# Editing a minibinder against an archaeal Fido protein

Our target is a Fido domain-containing protein from an archaeon.

Target sequence: MRKEEVESLKKTIIDIHKFIIYNYGGEQGIRDEGGLYYFTYRLISHLYKTKDPFEIGAFVLKDLAQNHYFIDGNKRIAYMTTIFILYIKGHFLGLKYKDVVNFITQIADAKIRLYKIKKWLEEEAKIIKR

Starting binder: MLSLIAVIFMFLADRAYPDPTPEQRARRREQKRALLREVLGREVDLDDVEEAMEELVENPEEASDEAVALYDRLKRAL

Structure prediction before any mutation:
Amino acid sequence: MRKEEVESLKKTIIDIHKFIIYNYGGEQGIRDEGGLYYFTYRLISHLYKTKDPFEIGAFVLKDLAQNHYFIDGNKRIAYMTTIFILYIKGHFLGLKYKDVVNFITQIADAKIRLYKIKKWLEEEAKIIKR
Amino acid sequence: MLSLIAVIFMFLADRAYPDPTPEQRARRREQKRALLREVLGREVDLDDVEEAMEELVENPEEASDEAVALYDRLKRAL
């Protein structure tokens, strides 16, 4: 795995977070850039090793929600990044954040096992017509 | 890739936040138009794109051929 690939995706995640904060409110900033780098490395590893979007999505949702890489908006970036991963894999999660925030808060508080997060994504996402 | 990510996030973010003011809505529509122009290389009817994206989000299993084609085109730009 090349360092430039990890840095490029990390920059993308940071830009998404900046966009979310600028347009929707909260405090800008990265609290743990090294942790975000390691998260990005692991995300790329998952993308290479599995084609299961729900396994990847559950990892992303749990890790970003729990680990506070940003000063603000960690739950929101976790949800938005998960939705994006599902969408590029042809799966659409249409629930508004306000309707799922309690579940994501429980994930952030380590109250939901990874398997249950994956099962929830499988149950709620819909596949694109083919 | 970043432009497509931004387009998708602009549509998804509206679902994650409270209703915008008229000024915020106009600003976000102009941002969406600019990003779509960059990704697609031409001017697009934002109302048509918004309708297609809403269809994909709400009923992706029964999305029109036009909405699916838009999704495939945006995905290929990645």

Every structure here is a computer model, and every effect on binding comes from calculation rather than experiment.

## The first helix and its surroundings

We begin with three binder edits: Leu2 to Phe, Arg27 to Pro and Lys75 to Glu. This variant's predicted affinity decreases. It cannot be placed reliably on the target, so we can only infer why. Proline may disrupt the binder's second helix, and glutamate cannot donate the hydrogen bond that Lys75 gives to the backbone of target Ile88.

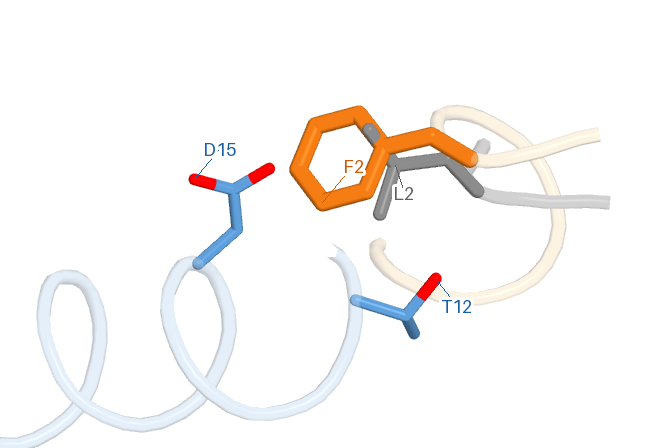
Leu2 to Phe near target Thr12 and Asp15, with the old side chain gray, the new one orange and the target blue. Throughout, dashed lines are the polar contacts of just the one model drawn; the text counts only contacts that most of the models share.

Were the binder to take on Tyr17 to Met, the expected result would be better binding. The tyrosine, in the loop after the first helix, lies against target Tyr24 and Arg76. Methionine keeps both and adds target Met80 and Tyr97, perhaps because a flexible chain fits among them more easily than a rigid ring. This becomes the running best.

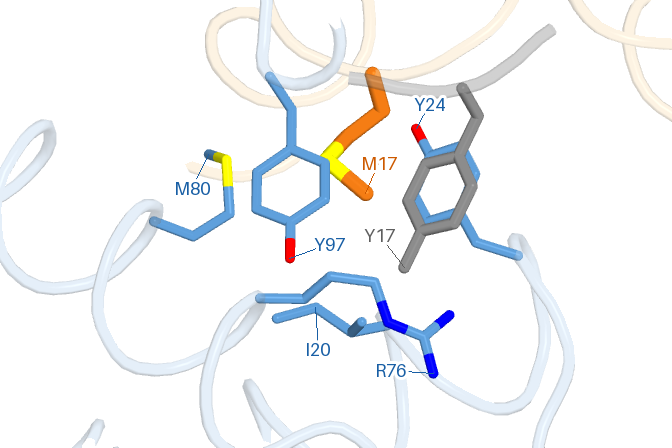
Tyr17 to Met, with target Ile20, Tyr24, Arg76, Met80 and Tyr97.

With Phe9 to Leu, Arg15 to Tyr and Glu30 to Ala, modelled binding improves greatly. Leucine keeps target Ile16 and Met80 and also reaches Phe84. Arg15 puts a positive charge beside target Lys96; tyrosine removes that likely repulsion, keeps the backbone hydrogen bond there, and rests against target Gly94 and Lys96. Position 30 has no lasting contact either way. We cannot divide the credit, and all three edits go forward.

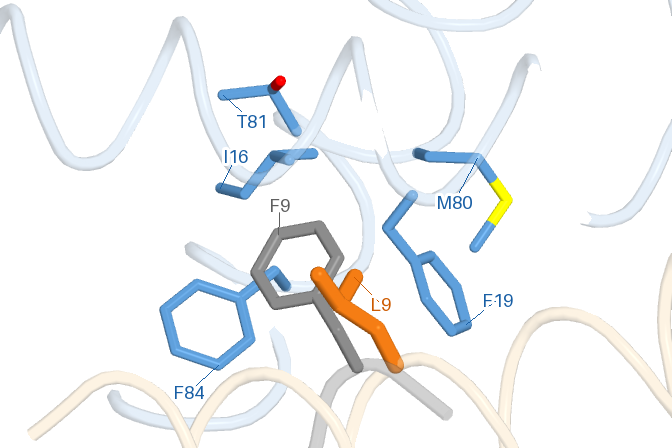
Phe9 to Leu, with target Ile16, Phe19, Met80, Thr81 and Phe84.

After Met10 to Leu, Phe11 to Gln and Leu78 to Val, predicted affinity is sharply reduced. Leu10 still meets target Phe19, position 11 stays clear of the target, and Val78 sits against target Ile88. These contacts do not explain the loss, although elsewhere the first helix lets go of target Asp15 and Ile83.

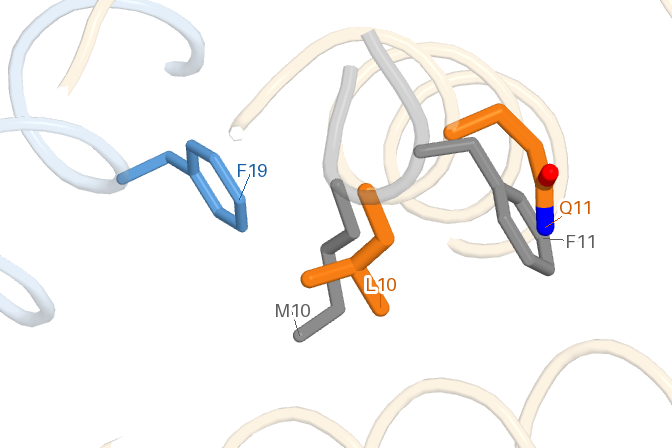
Met10 to Leu and Phe11 to Gln, with target Phe19.

Against the running best, Leu4 to Ala, Met10 to Leu and Ala34 to Arg likely win on binding. Only position 10 holds a steady contact, with target Phe19 as before, while binder Met17 regains a contact with target Met80. The cause is unclear, but Leu10 is evidently tolerated, which casts suspicion on the previous variant's other two edits. We carry these three forward.

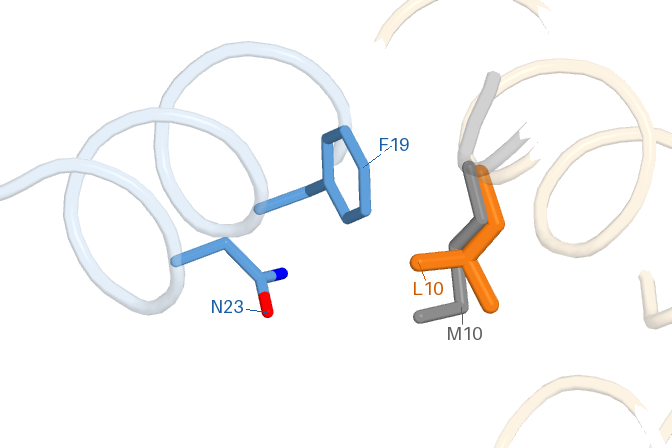
Met10 to Leu, with target Phe19 and Asn23.

## Around the target's Tyr87

Next come Leu9 to Met, Arg28 to Ser and Tyr71 to Ile: a large predicted regression from the running best. Tyr71, in the binder's fourth helix, hydrogen-bonds to the backbone of target Tyr87 and Gly90 and also leans on Phe92 and Ile128. Isoleucine keeps only a contact with Tyr87. Ser28 gives up arginine's hydrogen bond to the backbone of target Asn23, and Met9 trades target Phe19 for Thr81. Any of these could contribute.

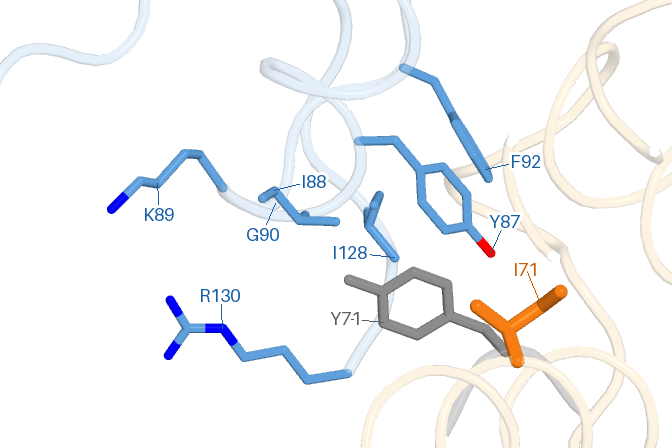
Tyr71 to Ile, with target Tyr87 through Gly90, Phe92, Ile128 and Arg130.

The Tyr71 to Arg variant's computed affinity falls steeply. No trustworthy bound arrangement emerges. Arginine is long and can donate hydrogen bonds, but it presumably makes a poor replacement for an aromatic ring among these largely hydrophobic neighbours.

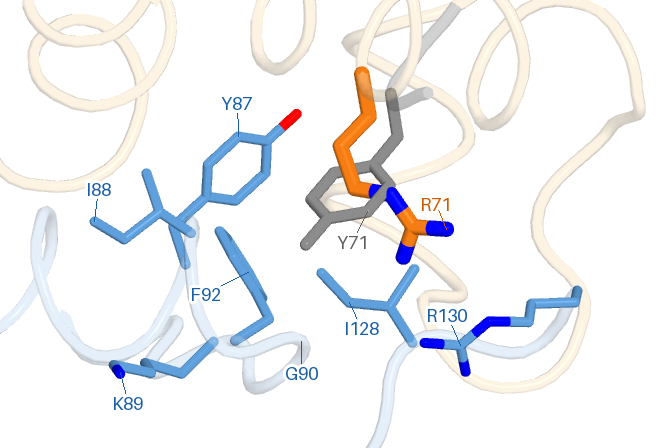
Tyr71 to Arg, with target Tyr87 through Gly90, Phe92, Ile128 and Arg130.

## Along the first three helices

Were we to adopt Ile5 to Asn, Leu12 to Asn and Tyr15 to Trp, we would expect a severe loss of binding. The model finds no convincing complex. In the running best, Ile5 covers target Phe84, and Leu12 covers target Ile83 and Tyr87. Polar asparagines probably suit that greasy surface badly, though the tryptophan may share the blame.

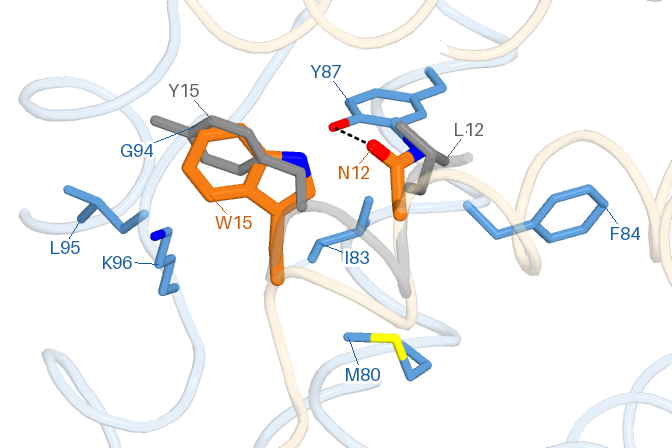
Tyr15 to Trp and Leu12 to Asn, with target Met80, Ile83, Phe84, Tyr87 and Gly94 through Lys96.

With Ile5 to Met, Leu56 to Tyr and Glu61 to Arg, predicted binding worsens greatly. Again the binder's placement is uncertain. Besides altering the contact with target Phe84, this variant puts a bulkier residue where Leu56, in the third helix, fits against target Phe92 and Ile128. It also brings a positive charge to a loop position beside target Lys126. Crowding and repulsion are both plausible.

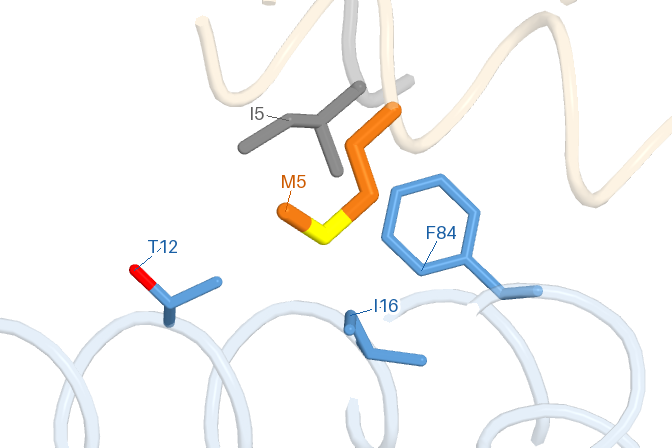
Ile5 to Met, with target Thr12, Ile16 and Phe84.

After Arg28 to Tyr, modelled affinity is much reduced. The ring, on the second helix, still touches target Tyr24, but the hydrogen bond to the backbone of target Asn23 is gone. Binder Tyr15 also loses its bond to target Lys96, and Met17 its contact with target Tyr97. Since this edit stands alone, it suggests that arginine's reach and hydrogen bonding help seat this end of the binder.

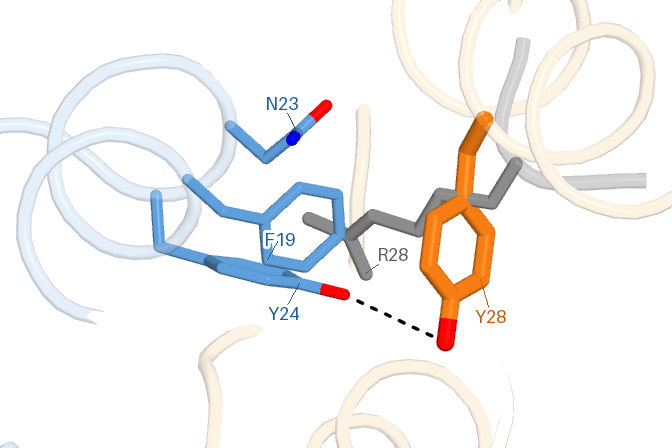
Arg28 to Tyr, with target Phe19, Asn23 and Tyr24.

Against the running best, Tyr15 to Trp, Arg28 to His and Leu74 to Gly likely lose by a wide margin. We have no dependable structure to inspect. Histidine may be too short to reach the backbone of target Asn23, glycine may loosen the fourth helix, and tryptophan may crowd target Gly94 and Lys96.

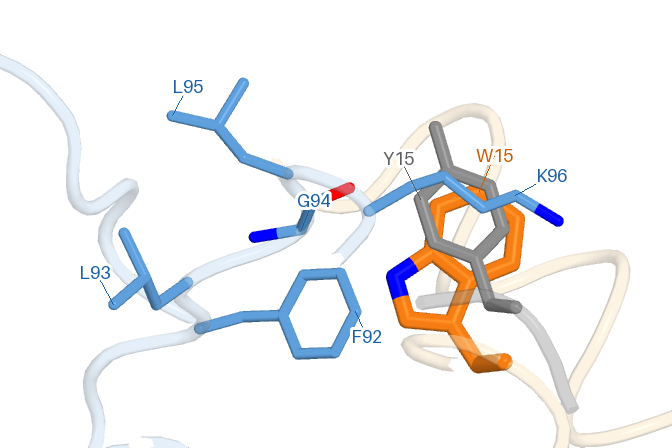
Tyr15 to Trp, with target Phe92 through Lys96.

## The fourth helix and its neighbours

Now Tyr71 to Leu, alone: computed binding drops far below the running best. Leucine only grazes target Tyr87, losing both backbone hydrogen bonds and the contacts with target Phe92 and Ile128. Hydrophobicity by itself seems insufficient here; the site appears to need tyrosine's length, ring and hydroxyl.

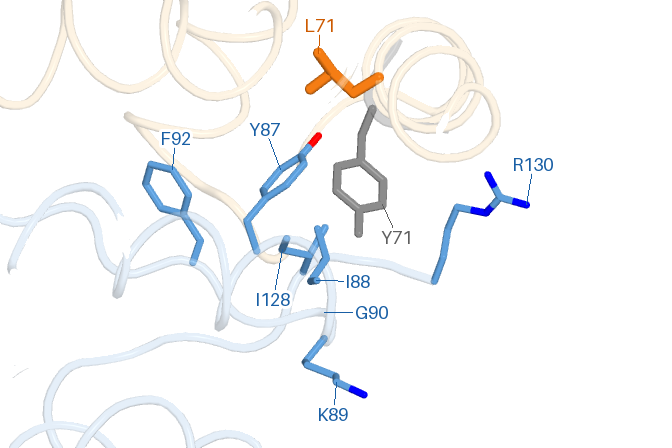
Tyr71 to Leu, with target Tyr87 through Gly90, Phe92, Ile128 and Arg130.

The variant with Glu58 to Val, Ala63 to Leu and Leu74 to Phe has much lower predicted affinity. All three positions are marginal contacts, and none gains a firm one. Nearby, however, binder Glu61 loses its backbone-to-backbone hydrogen bond with target Ile127 and its contact with Lys126. The edits may displace the loop that pairs with the target's tail.

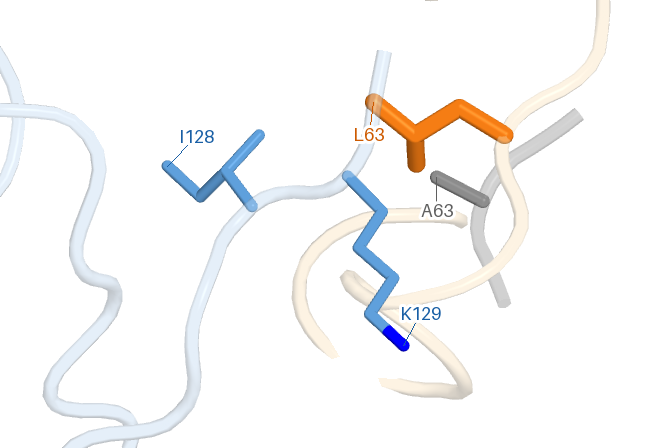
Ala63 to Leu, with target Ile128 and Lys129.

Were the binder to take on Ala13 to Leu, Gln31 to Tyr and Tyr71 to Ser, the predicted result would be weaker binding. Leu13 keeps target Tyr24 and Met80, and Tyr31 finds target Phe19. Ser71 hydrogen-bonds to target Tyr87 but gives up the ring's other contacts. The loss is milder than with other replacements of Tyr71; either that bond or the companion edits might cushion it.

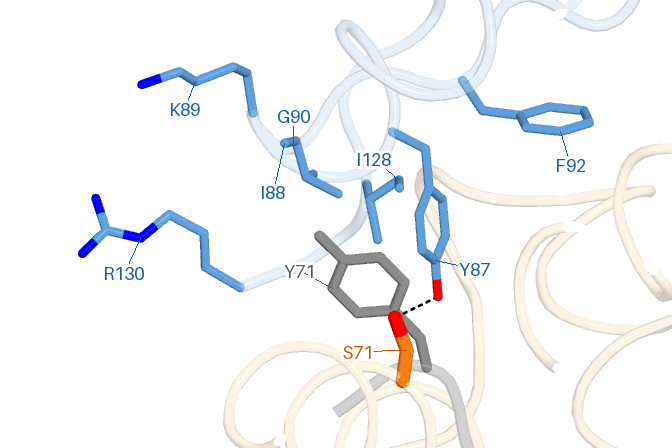
Tyr71 to Ser, with target Tyr87 through Gly90, Phe92, Ile128 and Arg130.

With Met53 to Tyr, Asp72 to Gln and Leu78 to Met, expected binding holds about level. Tyr53 settles against target Tyr87, Met78 keeps target Ile88, and Gln72 forfeits the salt bridge to target Arg130. Gains and losses may cancel, or that bridge may matter little. The running best stays unchanged.

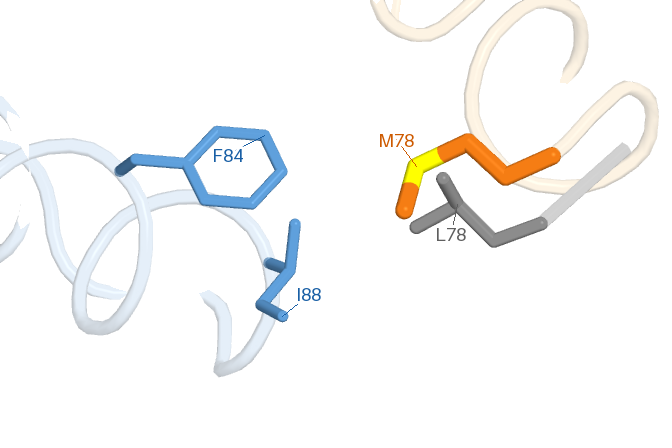
Leu78 to Met, with target Phe84 and Ile88.

After Leu74 to Trp, predicted affinity is greatly reduced. Like leucine, tryptophan only brushes target Tyr87. Meanwhile binder Leu12 loses target Ile83, and Tyr15 loses its hydrogen bond to target Lys96. The extra bulk may shift the first helix while offering the target nothing new.

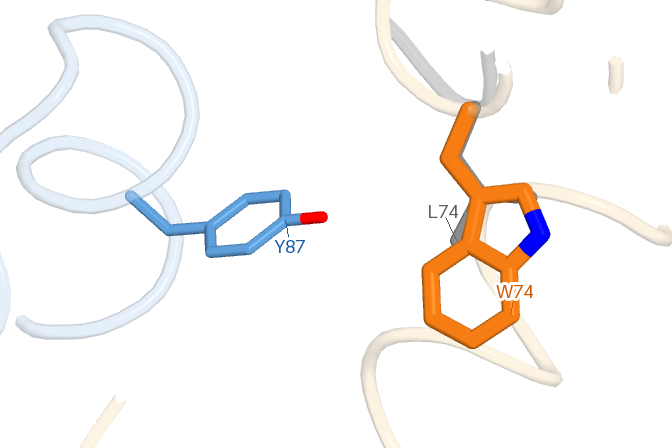
Leu74 to Trp, with target Tyr87.

## The first helix near the target's Phe84

Against the running best, Leu9 to Ser, Asp14 to Met and Tyr15 to Trp likely lose heavily. The complex cannot be modelled with confidence. Small, polar serine would probably leave a gap where Leu9 meets target Ile16, Phe19 and Phe84, whereas Asp14 only skims target Tyr24. All the Trp15 variants lack a reliable placement, but none tests that edit alone.

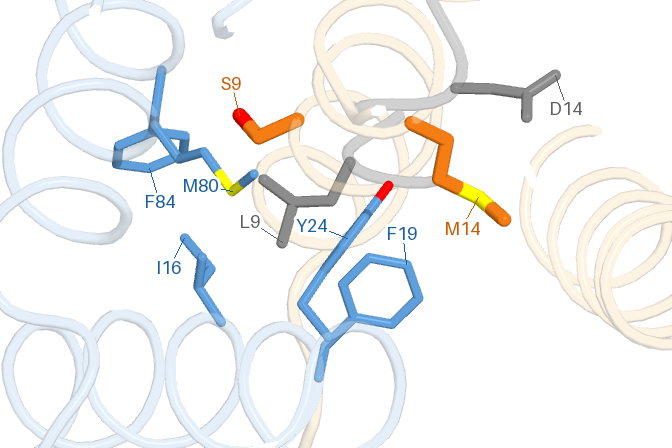
Leu9 to Ser and Asp14 to Met, with target Ile16, Phe19, Tyr24, Met80 and Phe84.

## What this target wants

The best design overall carries Leu4 to Ala, Phe9 to Leu, Met10 to Leu, Arg15 to Tyr, Tyr17 to Met, Glu30 to Ala and Ala34 to Arg. Its interface is modelled confidently, and its predicted binding is far better than that of the starting binder.

Final binder: MLSAIAVILLFLADYAMPDPTPEQRARRRAQKRRLLREVLGREVDLDDVEEAMEELVENPEEASDEAVALYDRLKRAL

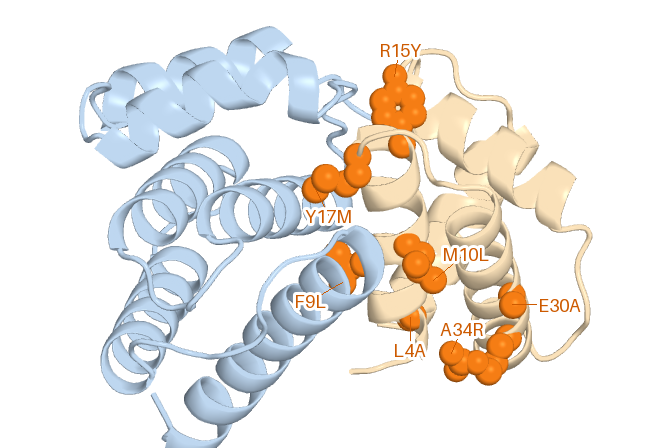
The whole final complex, with the target pale blue, the binder pale orange and the side chains that differ from the start as orange spheres.

The predictions favor a hydrophobic face on the binder's first helix, with Ile5, Ile8, Leu9, Leu10 and Leu12 covering target Ile16, Phe19, Ile83, Phe84 and Tyr87. They favor flexible methionine at binder position 17, the one gain traced to a single edit, and they lean toward neutral tyrosine at position 15, beside target Lys96.

They also favor keeping two side chains that hydrogen-bond to the target's backbone: Arg28, reaching Asn23, and Tyr71, reaching Tyr87 and Gly90. Binder Leu56 and the Pro60–Glu61 loop hold the target's tail, while the Asp72 salt bridge looks more negotiable.

What they discourage is replacing Arg28 or Tyr71 and adding bulk at binder position 74. On less direct evidence, they also argue against polar residues on the hydrophobic face, tryptophan at position 15, and edits that disturb the loop's backbone pairing with the target.